Researcher: The target is a phosphoglycolate phosphatase-like HAD superfamily hydrolase from Actinomycetospora.

Target sequence: MVDHVVWDWNGTLLADVHAVVDASAAGLAAVGVDARLDLERYRSTFRRPLRTFYADLVGRDVGEDEWVRLNAVFGAHYRYVEPALSLAAGATDALERFADAGFGQSVLSMLAHDVLHATLGRRGLHDWFARVDGDHHHDGRSKAAALAEHLEVLRLDPAGVVLVGDTLDDAAATAAVGCACVLVAEHSTHHAADLRTAAPVVATLPEAVEHVLALR

Starting binder: MKLKKVTKADGGEMEVDEEFLEYLKKIDFSKNPLEAIKEVWEEYSKKNKVSFEDFLRILSFVGEYYFG

Structure prediction before any mutation:
């Protein structure tokens, strides 16, 4: 019986994919590149590590000084716009519907822990969640390892848990830990087709709620 | 001088002047982004001996902390 939702933040509860694209375009402009970057092109080119993604966008290697400049501008731009970003459509309703259905809810993000708490605090969201974990370790550990620790602290059996996220990392984490996953495409940096290779995909948060409730 | 420890996702660490972090809030992205950063650096550099390139390295490091 599934009775707990673990939420991702960026691209799931927070509608930030266009801010990510805009910050990437600003970073490229800082190294003299007008990539004409929109969401479609972002999704069609995206891969990790980000330096490689940018090299693909510009059609050449990205030098160390260029990477430093690009990354600095990206981070500053995103930080400037983030406070004004909206939650994804239906996010508050999803939180309410899961609470009314008796689900426990928590947040797991690879965003730095104190940054995650600040962004949630600005929006008054902490009271929805039994636990909020960003990245505590800063040592390159996987999201799977973070998810395992998160569930251990909450004393949750993975079989009763569903993660709602938006990336291939989310799907990989749940597969490794043994919990269910649903990926929301609307604000993902990935194409839905790529996401479908890894987990069930829905378009929006309201559809994610229907999917999760059907798992009970 | 008040310092904040900032740790990157890969475990790299830097102590960042809290004044530097307050200057980051002044960047006006309604302008050309690099020009906006340069304007803030010019103000910061009036009393902090830091090259524009080193300013960018600190800014890049702080960005990795927030967006890993």
């Amino acid at each position: 019986m599934v009775d707990h939702v673990v939420w991702d933040w960026n691209g799931t509860l927070l509608a930030d994919v266009h801010a990510v694209v805009d910050a990437s375009a600003a970073g490229l402009a800082a190294v003299g590149v007008d990539a004409r970057l929109d969401l479609e092109r972002y999704r069609s080119t995206f891969r990790r590590p980000l330096r490689t993604f940018y090299a693909d966008l510009v059609g050449r290697d990205v030098g160390e000084d260029e990477w430093v400049r690009l990354n600095a501008v990206f981070g500053a731009h995103y930080r400037y716009v983030e406070p004004a970003l909206s939650l994804a459509a239906g996010a508050t309703d999803a939180l309410e519907r899961f609470a009314d259905a008796g689900f426990g809810q928590s947040v797991l993000s690879m965003l730095a822990h104190d940054v995650l708490h600040a962004t949630l605090g600005r929006r008054g969201l902490h009271d929805w969640f039994a636990r909020v974990d960003g990245d505590h370790h800063h040592d390159g550990r996987s999201k799977a390892a973070a998810l395992a620790e998160h569930l251990e602290v909450l004393r949750l059996d993975p079989a009763g848990v569903v993660l709602v996220g938006d990336t291939l990392d989310d799907a990989a984490a749940t597969a490794a830990v043994g919990c269910a996953c649903v990926l929301v495409a609307e604000h993902s940096t990935h194409h839905a087709a790529d996401l479908r290779t890894a987990a069930p995909v829905v378009a929006t948060l309201p559809e994610a709620v229907e999917h999760v409730l059907a798992l009970r | 001088m008040k310092l904040k420890k900032v740790t990157k996702a890969d475990g790299g660490e830097m102590e960042v002047d809290e004044e530097f972090l307050e200057y980051l809030k002044k960047i006006d992205f309604s302008k050309n982004p690099l020009e906006a950063i340069k304007e803030v650096w010019e103000e910061y550099s009036k009393k902090n001996k830091v090259s524009f390139e080193d300013f960018l390295r600190i800014l890049s490091f702080v960005g990795e902390y927030y967006f890993g």

Modeller: Every structure here is a computed model, and every outcome a prediction rather than a measurement.

Researcher: The first round changes binder Gly11 to Thr. This strand glycine makes a backbone hydrogen bond with target His138. What happens?

Modeller: It is a predicted loss, so the starting binder remains the working design. Thr11 finds no steady contact, and nearby binder Thr7 and Ala9 lose theirs, although binder Tyr65 gains target His138. A branched side chain may disturb the local backbone pairing.

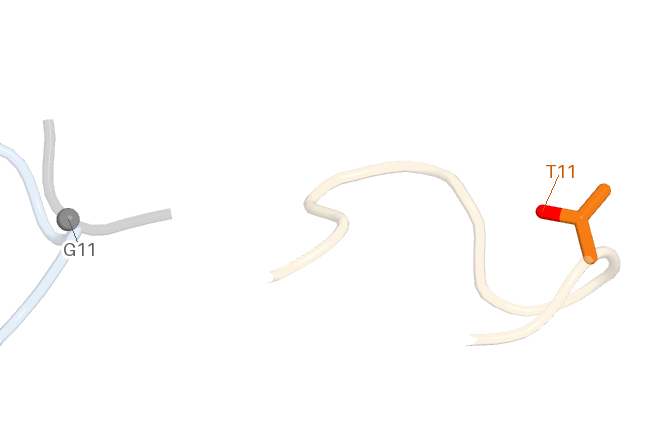
Gly11 to Thr, with the old binder laid onto the new pose: old side chains are gray, new ones orange and target residues blue, though none is near enough to draw here. Dashes in these pictures mark polar contacts in a single prediction; the text follows the consensus of the predictions, so the two can differ.

Researcher: What about Ser60 to Ala, in the binder's third helix? The serine hydrogen-bonds to target Asn71 and rests against Val68 and Ala72.

Modeller: That is expected to reduce affinity. The variant cannot be placed reliably, but alanine plausibly gives up the hydroxyl's hydrogen bond without offering extra packing in return.

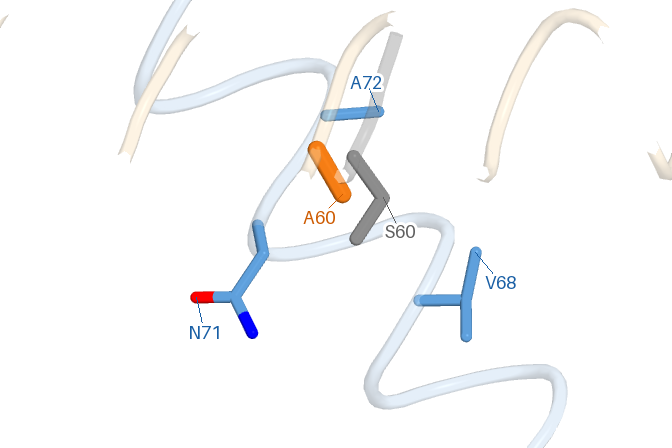
Ser60 to Ala, beside target Val68, Asn71 and Ala72.

Researcher: And Ala9 to Leu? This binder loop residue pairs its backbone with target Asp139 and Gly140.

Modeller: The result is a predicted loss, with no dependable pose. Leucine may be too bulky for a loop lying so near the target.

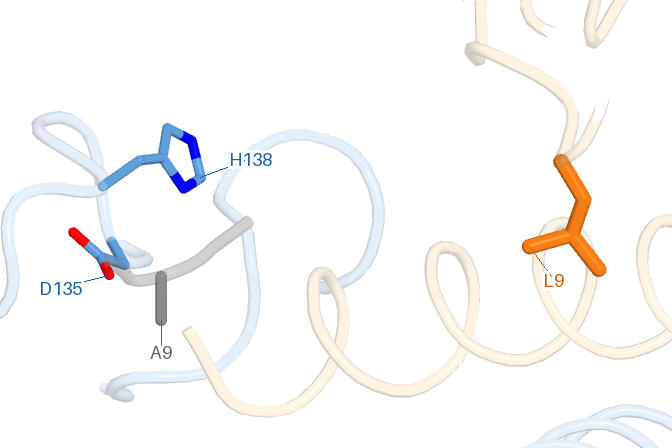
Ala9 to Leu, laid onto the earlier pose, near target Asp135 and His138.

Researcher: Arg57, in the binder's third helix, forms a salt bridge with target Asp65. How does Arg57 to Trp fare?

Modeller: It is expected to reduce affinity. The binder's placement becomes uncertain, perhaps because a neutral ring cannot replace the charge pairing.

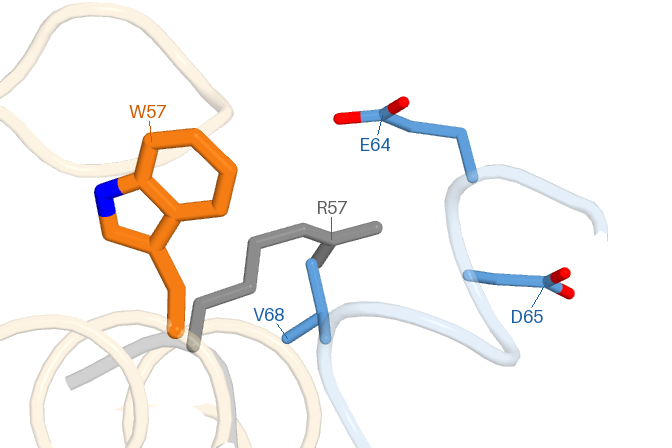
Arg57 to Trp, with target Glu64, Asp65 and Val68.

Researcher: And Arg57 to Ile, at that same salt bridge?

Modeller: Another predicted loss, again without a reliable pose. Aromatic and aliphatic replacements both fall short, suggesting that arginine's charge or reach matters in this design.

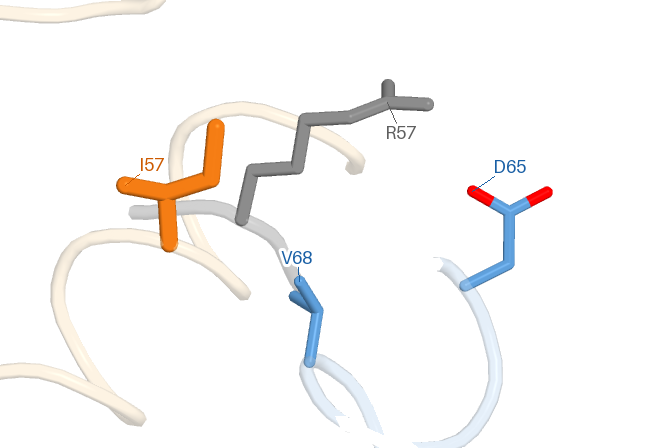
Arg57 to Ile, with target Asp65 and Val68.

Researcher: Next is Asp10 to Asn, in a binder loop that only grazes target His138, Asp139 and Gly140.

Modeller: Predicted affinity is about unchanged, and the mutation is not kept. Asn10 still brushes target Asp139 and Gly140, so the charge at this peripheral position probably matters little.

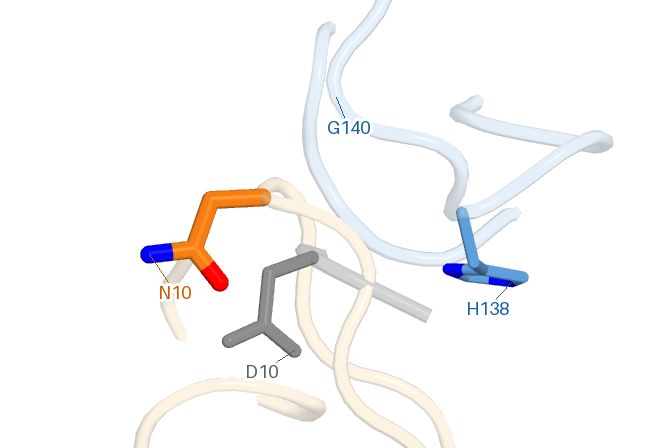
Asp10 to Asn, near target His138 and Gly140.

Researcher: This round pairs Phe52 to Arg with Leu59 to Phe, both in the binder's third helix. Phe52 has no stable target contact, while Leu59 sits against target Ala72 and Ala76.

Modeller: Together they give a large predicted loss, and no trustworthy pose emerges. Phenylalanine might crowd the target's alanines, or arginine might unsettle the binder's fold, but their effects cannot be separated.

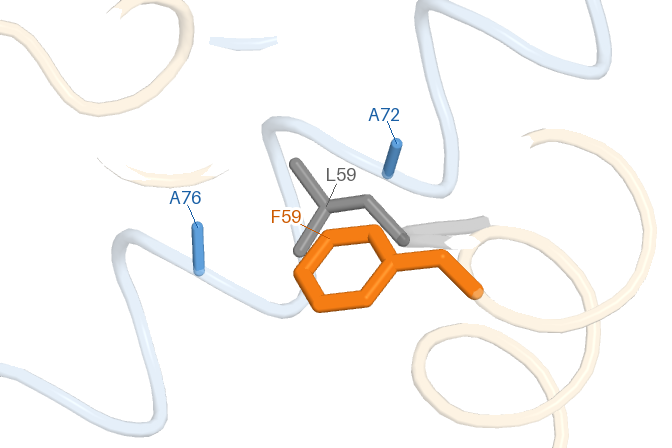
Leu59 to Phe, facing target Ala72 and Ala76.

Researcher: What of Leu24 to Asp? The leucine, in the binder's first helix, just reaches target Arg79.

Modeller: This brings a large predicted gain and becomes the working design. Asp24 forms a salt bridge with target Arg79, likely turning a marginal contact into a useful charge pair. Binder Asp28 also gains a hydrogen bond to target Tyr80, while binder Leu56 and Val62 settle against target Ala72 and Arg79, respectively. Binder Thr7 and Ala9 lose their contacts, which appear dispensable here.

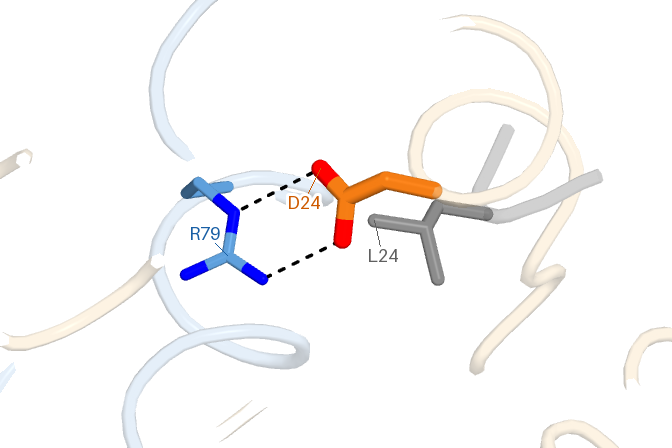
Leu24 to Asp, beside target Arg79.

Researcher: Phe67, in the binder's terminal loop, now nestles against target Phe74, Tyr78 and Leu111. What does Phe67 to Gln do?

Modeller: It is expected to reduce affinity sharply. Gln67 retains only target Phe74, and binder Tyr66 loses its hold on target Tyr78, Leu111 and Ala112. A polar amide probably suits this hydrophobic patch poorly, and the ring may also help position its neighbor.

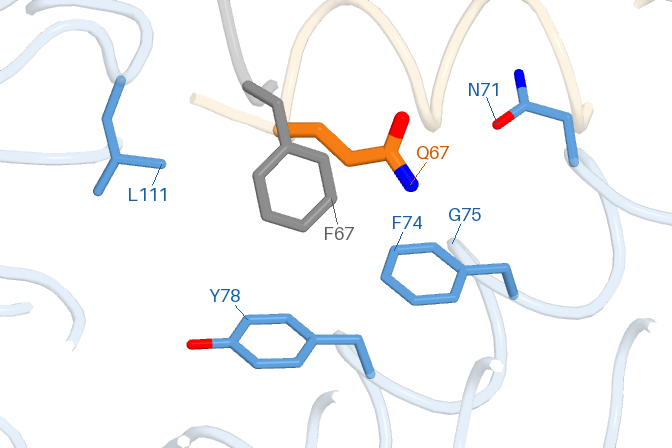
Phe67 to Gln, among target Phe74, Tyr78 and Leu111.

Researcher: How about Ser60 to Leu with Gly68 to Ser? Binder Ser60 hydrogen-bonds to target Asn71 and touches Ala72; the binder's terminal Gly68 skims target Met110, Ala112 and Asp135.

Modeller: The pair is expected to enhance affinity, and both mutations join the working design. Leu60 lies against target Val68 and Asn71, while Ser68 hydrogen-bonds to target Asp135 and His138. Leucine may offset the missing hydroxyl with packing that alanine cannot supply, but either mutation could account for the gain.

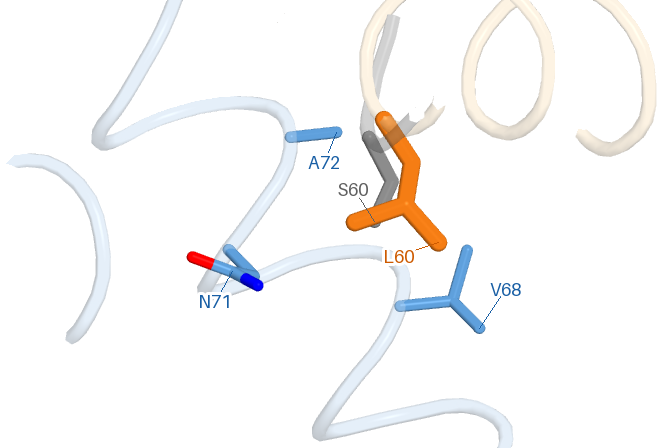
Ser60 to Leu, with target Val68, Asn71 and Ala72.

Researcher: Now Met14 to Leu together with Phe67 to Gln. Met14, on the binder's second strand, has no lasting target contact, and Phe67 leans on target Tyr78 and Leu111.

Modeller: That combination is a predicted loss. Leu14 stays out of the interface, Gln67 makes only glancing contact, and binder Tyr66 again parts from target Tyr78 and Leu111. The earlier round points to glutamine as the likely cause.

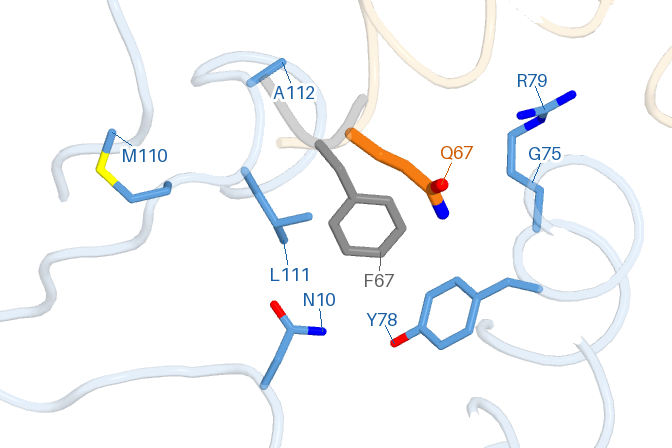
Phe67 to Gln, with target residues including Gly75, Tyr78 and Leu111.

Researcher: And Phe67 to Gln alone in this working design, starting from those same contacts?

Modeller: The predicted loss is large. Gln67 has no steady partner, and binder Tyr65 and Tyr66 both lose packing, which supports an anchoring role for the ring. The contacts do not explain why the loss is milder alongside Leu14.

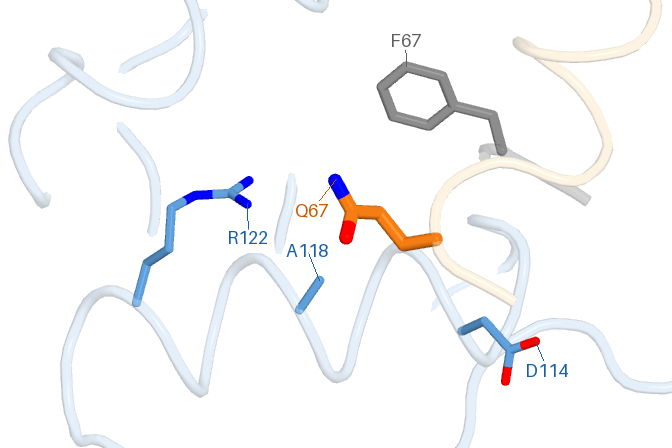
Phe67 to Gln, with the old binder laid onto the new pose, near target Asp114, Ala118 and Arg122.

Researcher: Tyr65, in the binder's third helix, contacts target Ala112, Asp114 and His138, with a hydrogen bond to Asp114. What follows from Tyr65 to Ile?

Modeller: The mutation is expected to reduce affinity. Ile65 merely brushes target Ala112 and His138, presumably because it lacks tyrosine's reach and hydroxyl.

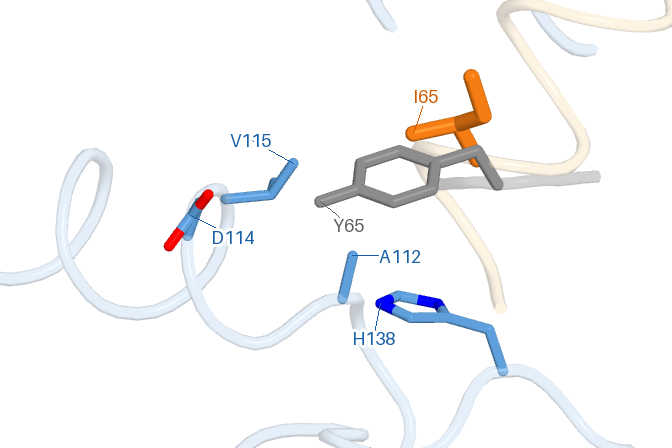
Tyr65 to Ile, with target Ala112, Asp114, Val115 and His138.

Researcher: What about Leu3 to Phe, at a binder loop position with no regular target contact?

Modeller: Predicted affinity stays about level, so the leucine remains. Phe3 does not engage the target either, which probably explains the result.

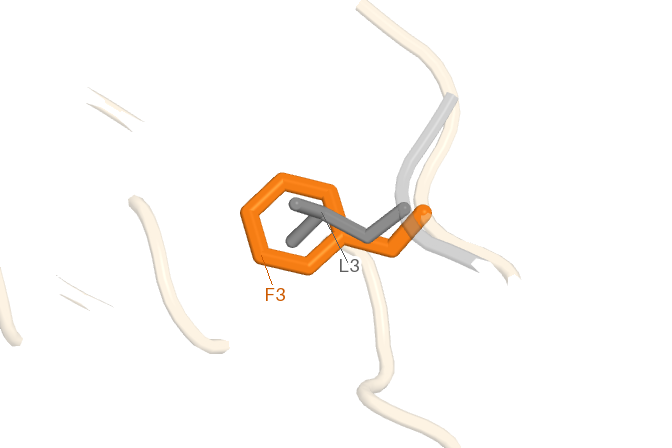
Leu3 to Phe, with no target residue near enough to draw.

Researcher: And Phe29 to Leu with Tyr66 to Gln? Binder loop residue Phe29 covers target Ala76, His77 and Tyr80. Tyr66, in the binder's third helix, meets target Tyr78, Arg79, Leu111 and Val115, and pairs its backbone with Ala112.

Modeller: They produce a large predicted loss. The binder shifts: Leu29 keeps target His77 and Tyr80, but Gln66 moves to target Leu50, Tyr54, Asn71 and Phe74. Binder Asp28 and Val62 lose their contacts with target Tyr80 and Arg79. Removing aromatic surface probably loosens the original seating, though neither mutation is isolated.

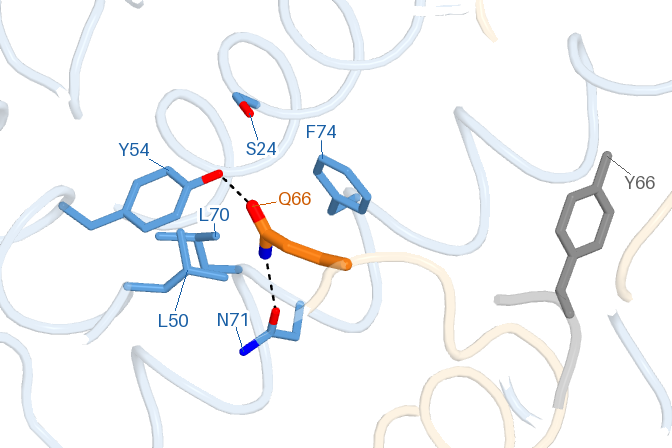
Tyr66 to Gln, with the old binder laid onto the new pose, near target Leu50, Tyr54, Asn71 and Phe74.

Researcher: Which design comes out best overall?

Modeller: The one carrying Leu24 to Asp, Ser60 to Leu and Gly68 to Ser. It shows a large predicted gain over the start, with a confidently modelled interface.

Final binder: MKLKKVTKADGGEMEVDEEFLEYDKKIDFSKNPLEAIKEVWEEYSKKNKVSFEDFLRILLFVGEYYFS

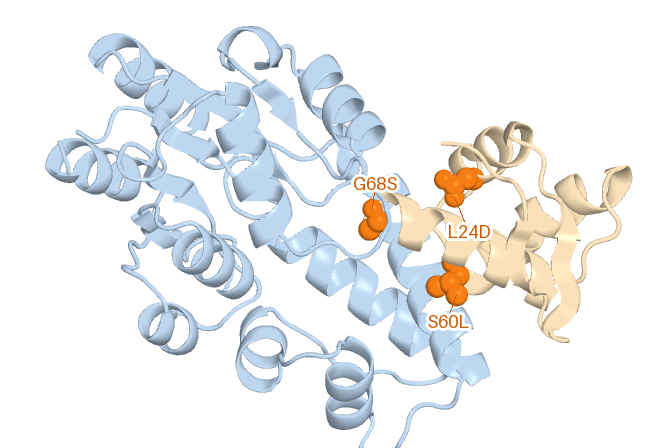
The final complex, with the target pale blue, the binder pale orange and the side chains that differ from the start as orange spheres.

Researcher: So what does this target want from a binder?

Modeller: The predictions favor an acidic side chain at binder position 24, opposite target Arg79, and an aromatic cluster near the binder's end. There, Tyr65 hydrogen-bonds to target Asp114, while Tyr66 and Phe67 cover target Tyr78 and Leu111. They also favor Leu60 and Ser68 as a pair, supplying packing at target Val68 and hydrogen bonds to target Asp135 and His138.

Binder Phe29 and Leu59 provide hydrophobic contact along the target helix spanning Ala72 to Tyr80, although they, like Tyr66, are changed only in combinations. Binder Arg57 is preferred over tryptophan or isoleucine, even though in the final model it rests on target Val68 without its initial salt bridge.

The predictions argue against glutamine at binder position 67, isoleucine at 65, alanine at 60 and, at least in the starting design, added bulk at 9 or 11. They favor keeping the aromatic rings against the hydrophobic patch and giving nearby charged target residues complementary partners.